# Antibody variants against a glutaredoxin domain-containing protein

Target, a glutaredoxin domain-containing protein from Chloroflexota: MANIIVYGTEWCGGTRRVKRLLSENDLEFDYIDIDKDKIGEELVKQTNKGYRSVPTIFLPDGTTLTEPSNEKLKTTLVEIGLI

Starting antibody Fv (heavy chain H: and light chain L:, each numbered sequentially): VH: EVQLVESGAEVKKPGSSVKVSCKASGGSSSNPALSWVRQAPGQGLEWMGRIAPPFGATRYAQKFQGRVTITADESTSTAYMELSSLRSEDTAVYYCARPSVDTDISALHYWGQGTTVTVSS VL: QSALTQPASVSGSLGQSVTISCTGTSSNIGGYSKVSWYQQHPGKAPNLMIYDTTRLSGVSNRFSGSKSGNTASLTISGLQAEDEADYYCSSRARNRIRVFGGGTKLTVL

All structures and effects on binding here are computed predictions, not measurements.

## Trial 1: L:R96V

Q: L:R96, in CDR-L3, hydrogen-bonds to the backbone of target G81 and rests against L82. Would L:R96V make the binder better?

A: Probably not; predicted binding looks worse. The variant cannot be placed reliably on the target, perhaps because valine lacks arginine's reach and side-chain hydrogen bonding. The starting design remains the parent sequence.

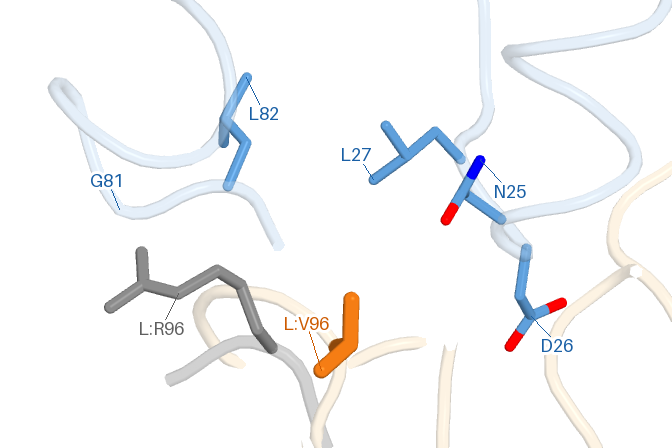
L:R96V overlaid on the earlier pose near target G81 and L82, with the old side chain gray, the new one orange and target residues blue. In every panel, a dashed line is a polar contact in that particular model; the text counts only contacts that most of the models share.

## Trial 2: H:F55Y and H:P99R

Q: H:F55, in CDR-H2, lies against target V78, while H:P99, in CDR-H3, grazes target S23 and E24. What's the likely effect of H:F55Y with H:P99R?

A: A predicted gain in binding, and both mutations enter the parent sequence. H:Y55 contacts target K74 and hydrogen-bonds to it. H:R99 meets target S23, forms a salt bridge with D26 and hydrogen-bonds to the L27 backbone.

The pose shifts: H:P32 and H:A33 release target E24, H:A33 moves from target N25 to D26, and H:R50 also forms a salt bridge with D26. Pairing this acid with arginines plausibly helps, though neither mutation is tested alone.

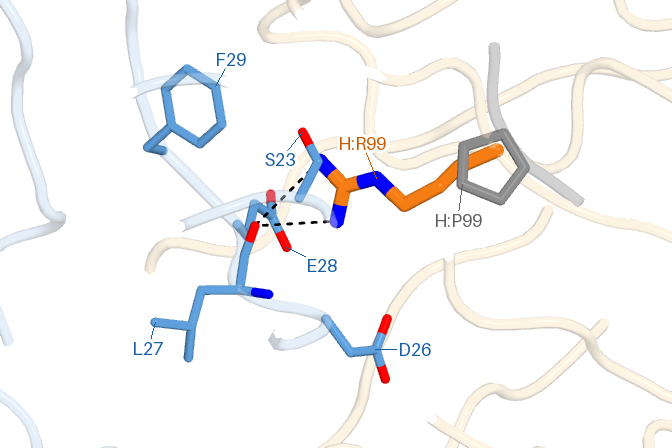
H:P99R near target S23, D26 and L27, with the old binder overlaid on the new pose.

## Trial 3: H:Y55L

Q: H:Y55 leans on target K74 and hydrogen-bonds to it. Any binding penalty from H:Y55L?

A: None is predicted, and no bonus either. Leucine finds no lasting contact, which suggests that the K74 interaction contributes little. The parent sequence keeps tyrosine.

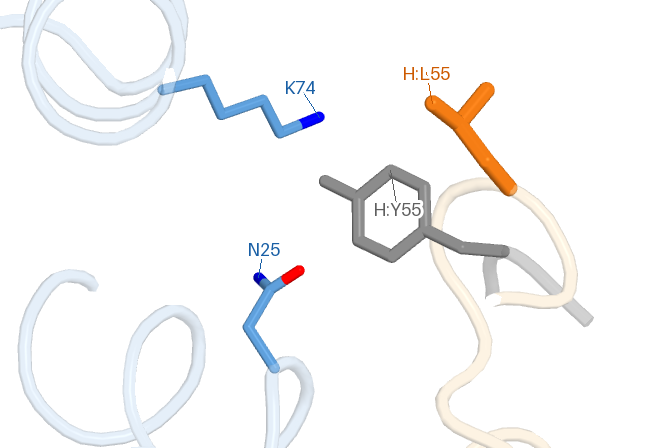
H:Y55L with target N25 and K74.

## Trial 4: H:N31S

Q: H:N31, in CDR-H1, has no consistent contact with the target. What's H:N31S likely to do to binding?

A: Likely nothing, by prediction. Serine is equally unengaged, so this position seems peripheral. Elsewhere, H:D104 loses contact with target Y31 at no evident cost. H:N31 stays.

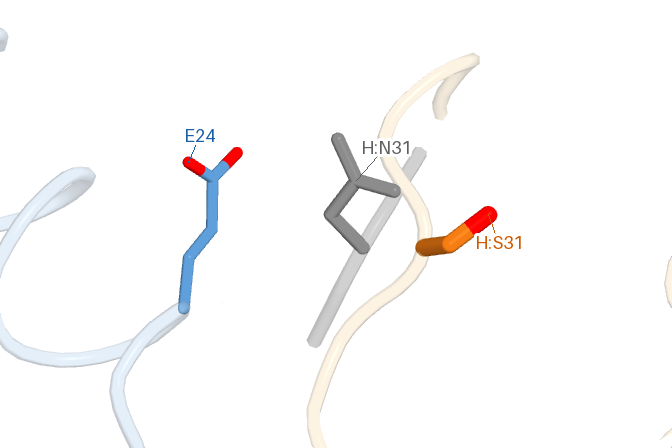
H:N31S with target E24.

## Trial 5: H:R99E

Q: H:R99 touches target S23, pairs with D26 and hydrogen-bonds to the L27 backbone. If H:R99E were made, would binding suffer?

A: Yes, predicted binding suffers badly, and no dependable pose emerges. Glutamate probably replaces attraction to target D26 with repulsion, and its side chain cannot donate the hydrogen bond. The parent sequence keeps arginine.

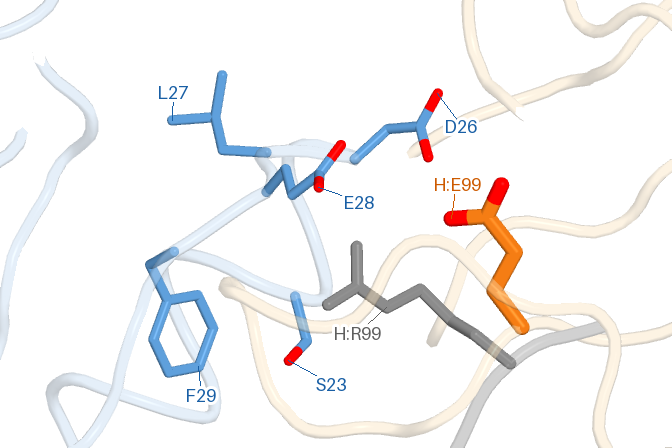
H:R99E overlaid on the earlier pose near target S23, D26 and L27.

## Trial 6: L:S33D

Q: L:S33, in CDR-L1, hydrogen-bonds to target E28. Can the L:S33D variant out-bind the parent sequence?

A: No, it is predicted to fall far short, and its placement is uncertain. The likely cause is that a hydroxyl suited to target E28 becomes a carboxylate that repels it. Serine is retained.

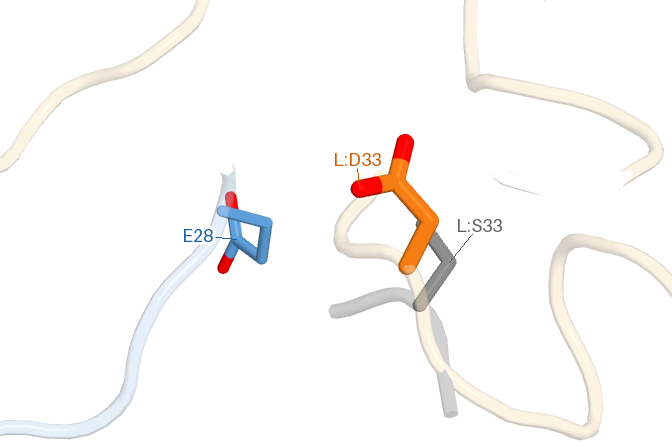
L:S33D with target E28.

## Trial 7: H:S106K

Q: H:S106, in CDR-H3, sits against target E28. Would H:S106K make the binder better?

A: Probably not; modelled binding looks far worse. The antibody finds no convincing pose. A positive charge beside a glutamate sounds attractive, but lysine may be too long for the space serine occupies. H:S106 stays.

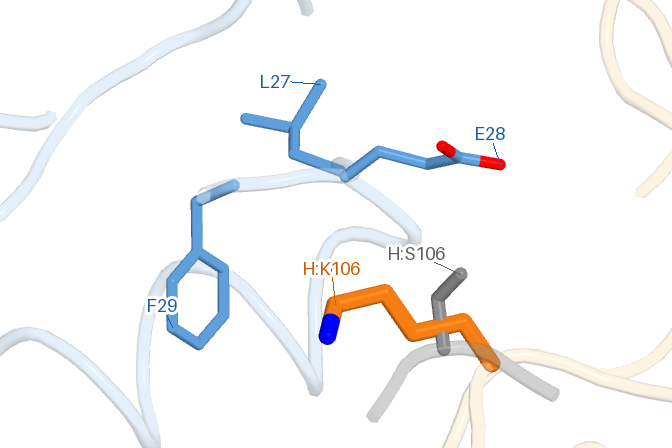
H:S106K with target L27, E28 and F29.

## Trial 8: H:A52K

Q: H:A52, in CDR-H2, only brushes target E24. What's the likely effect of H:A52K?

A: A loss in binding is predicted, so the mutation is dropped. There is no trustworthy pose to explain it. One possibility is that the interface partly buries lysine's charge without offering it a well-placed partner.

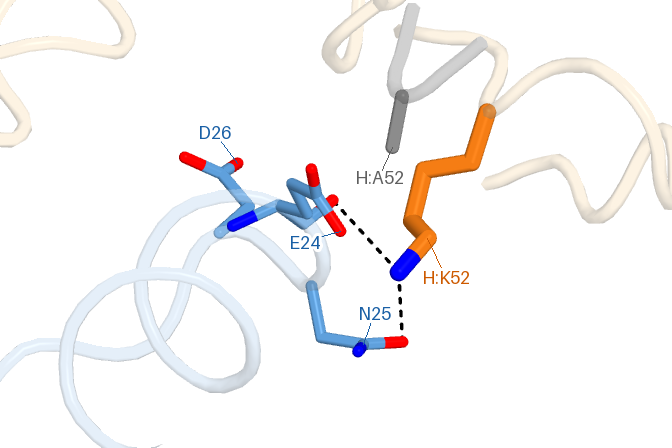
H:A52K with target E24, N25 and D26.

## Trial 9: H:A52I

Q: H:A52 still makes just a glancing contact with target E24. Any binding penalty from H:A52I?

A: None; the prediction is a large bonus, and H:I52 joins the parent sequence. Isoleucine fits against target N25 and D26 as the pose shifts. H:T103 gains contact with target K19 and S23, and H:D104 trades contact with target F29 for a salt bridge to K19. H:R99 loses its bond to the target L27 backbone, and H:D102 its salt bridge to target R20.

A branched, uncharged side chain probably fills space that alanine leaves empty, without lysine's cost of shedding water. Even polar target residues offer surfaces for such packing.

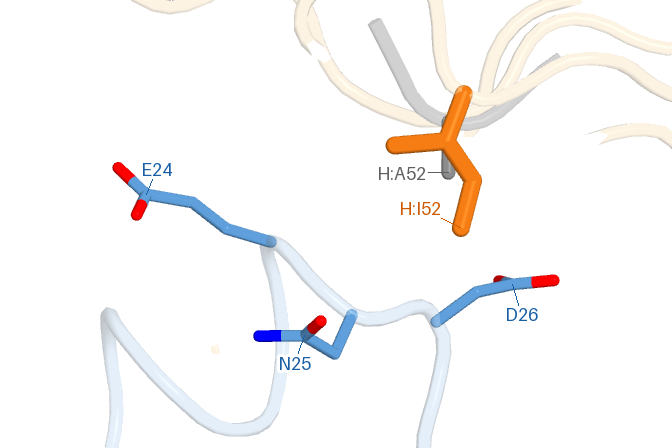
H:A52I with target E24, N25 and D26.

## Trial 10: L:Y32S

Q: L:Y32, in CDR-L1, lies across target M1, A2 and N3. What's L:Y32S likely to do to binding?

A: Little or nothing is expected. Serine still touches target N3 and hydrogen-bonds to the M1 backbone, while H:S106 gains a hydrogen bond to target E28. These bonds may offset the loss of the ring. The parent sequence keeps tyrosine.

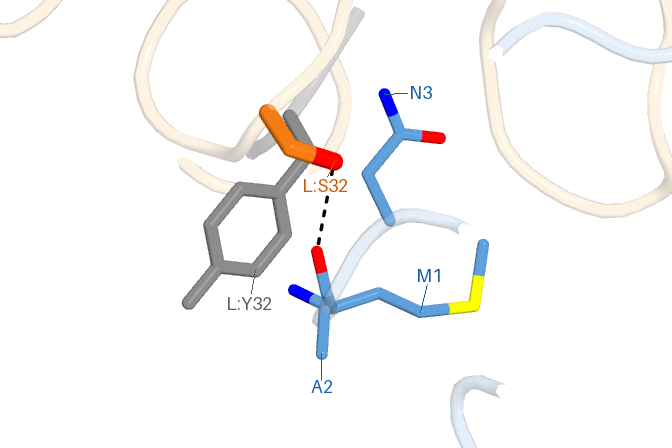
L:Y32S with target M1, A2 and N3.

## Trial 11: H:R99V

Q: In the current pose, H:R99 rests on target S23. If H:R99V were made, would binding suffer?

A: Yes, computed binding weakens. Valine only skims target S23 and D26, while H:I52 loses target D26 and H:T103 loses target S23. New contacts from H:P32 and H:A33 to target E24, and from H:Y55 to target I83, do not compensate. Arginine's length and charge seem better suited to this patch, and it stays.

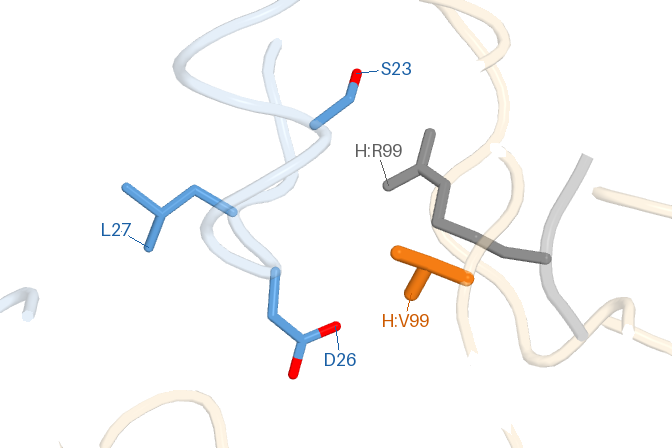
H:R99V with target S23, D26 and L27.

## Trial 12: H:R50K and L:R96K

Q: H:R50, in CDR-H2, forms a salt bridge with target D26, and L:R96 lightly touches target L27, G81 and L82. Can a variant with H:R50K and L:R96K out-bind the parent sequence?

A: No, predicted binding falls far short, and both arginines stay. H:K50 still pairs with target D26, and L:K96 grazes target G81. In CDR-H3, H:T103 loses target K19 and S23 and H:D104 loses its K19 salt bridge, while H:R99 regains the target L27 backbone and H:D102 regains target R20.

Preserving charge is apparently not enough. The altered CDR-H3 contacts may contribute, but the loss cannot be assigned to either mutation.

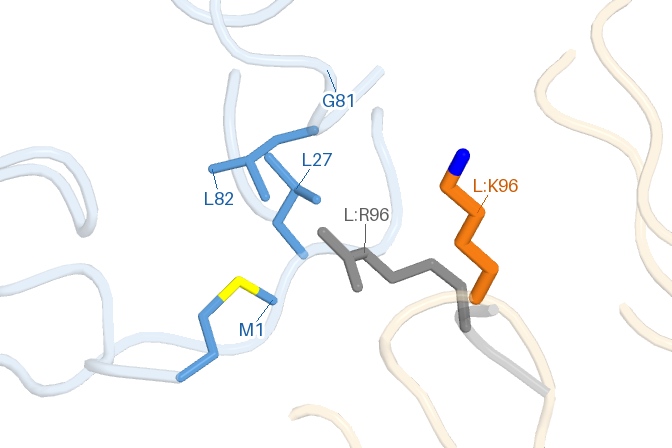
L:R96K with target L27, G81 and L82.

## Trial 13: H:S106H

Q: H:S106 remains against target E28. Would H:S106H make the binder better?

A: Probably not; the prediction is far worse. Histidine touches both target E28 and F29, so the contacts do not explain the drop, though the ring may crowd the site. Serine is kept.

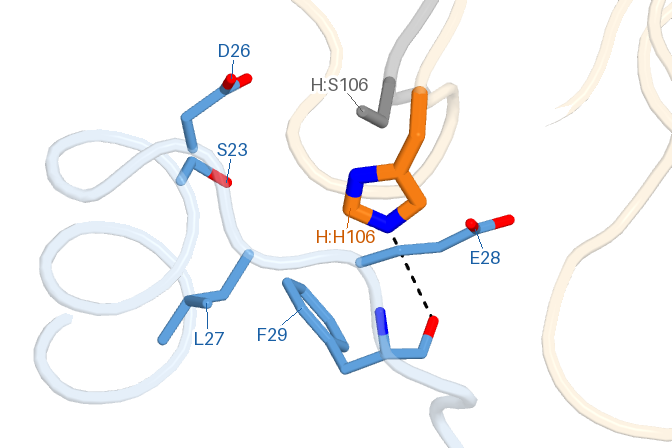
H:S106H with target D26, L27, E28 and F29.

## Trial 14: H:D104E

Q: H:D104, in CDR-H3, forms a salt bridge with target K19. What's the likely effect of H:D104E?

A: A gain in binding is expected, and H:E104 enters the parent sequence. Glutamate keeps the salt bridge and nestles against target K19, F29 and Y31. H:R59 gains a hydrogen bond to the target L82 backbone, and H:R99 contacts target D26 and bonds to the L27 backbone. The extra methylene probably lets the acid reach the aromatic residues while staying paired with the lysine.

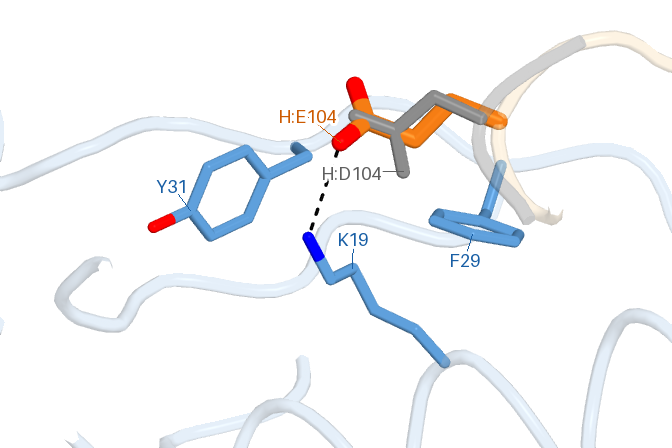
H:D104E with target K19, F29 and Y31.

## Trial 15: H:S106Y

Q: H:S106 again has target E28 as its contact. Any binding penalty from H:S106Y?

A: Yes, a penalty is predicted. Tyrosine spreads over target D26, L27 and E28 and hydrogen-bonds to the D26 backbone, while L:R92 gains bonds to target N3 and E28. However, H:R99 loses its packing against target S23 and D26, and H:R59 its bond to target L82. The ring may displace more useful contacts than it adds. H:S106 stays.

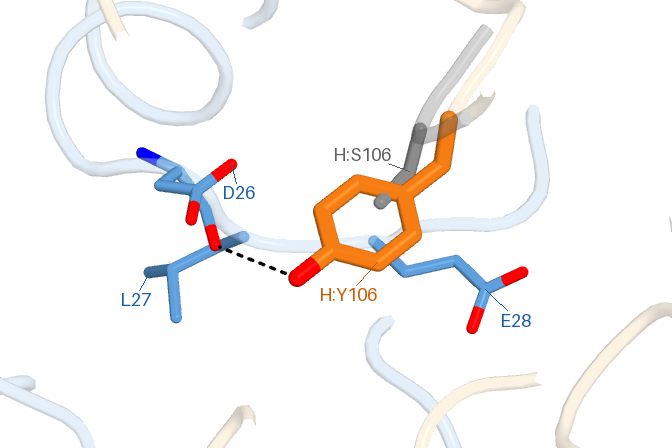
H:S106Y with target D26, L27 and E28.

## What the predictions favor

The best design carries H:A52I, H:F55Y, H:P99R and H:D104E. It has a confidently modelled interface and is predicted to bind far better than the start.

Its sequence: VH: EVQLVESGAEVKKPGSSVKVSCKASGGSSSNPALSWVRQAPGQGLEWMGRIIPPYGATRYAQKFQGRVTITADESTSTAYMELSSLRSEDTAVYYCARRSVDTEISALHYWGQGTTVTVSS VL: QSALTQPASVSGSLGQSVTISCTGTSSNIGGYSKVSWYQQHPGKAPNLMIYDTTRLSGVSNRFSGSKSGNTASLTISGLQAEDEADYYCSSRARNRIRVFGGGTKLTVL

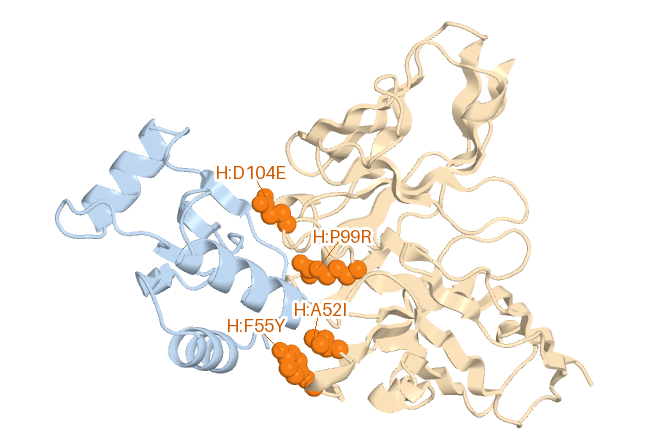
The final complex, with the target pale blue, the binder pale orange and side chains that differ from the start as orange spheres.

The predictions favor a binder that surrounds target D26 with arginines, at H:50, H:99 and L:92, and sets a branched hydrophobic residue at H:52 against target N25 and D26. At H:104 they prefer glutamate to aspartate, pairing with target K19 while touching F29 and Y31. Near target E28 they favor small, neutral serines at H:106 and L:33. In the final model, L:K34 also pairs with target D30, and H:R59 and L:R96 hold the target backbone at L82 and G81, respectively.

Positions H:31, H:55 and L:32 tolerate the single substitutions tried. The predictions argue against acids facing target D26 or E28, valine at H:99 or L:96, lysine at H:52, and replacing both H:R50 and L:R96 with lysine. They also disfavor larger side chains at H:106, even those that add contacts.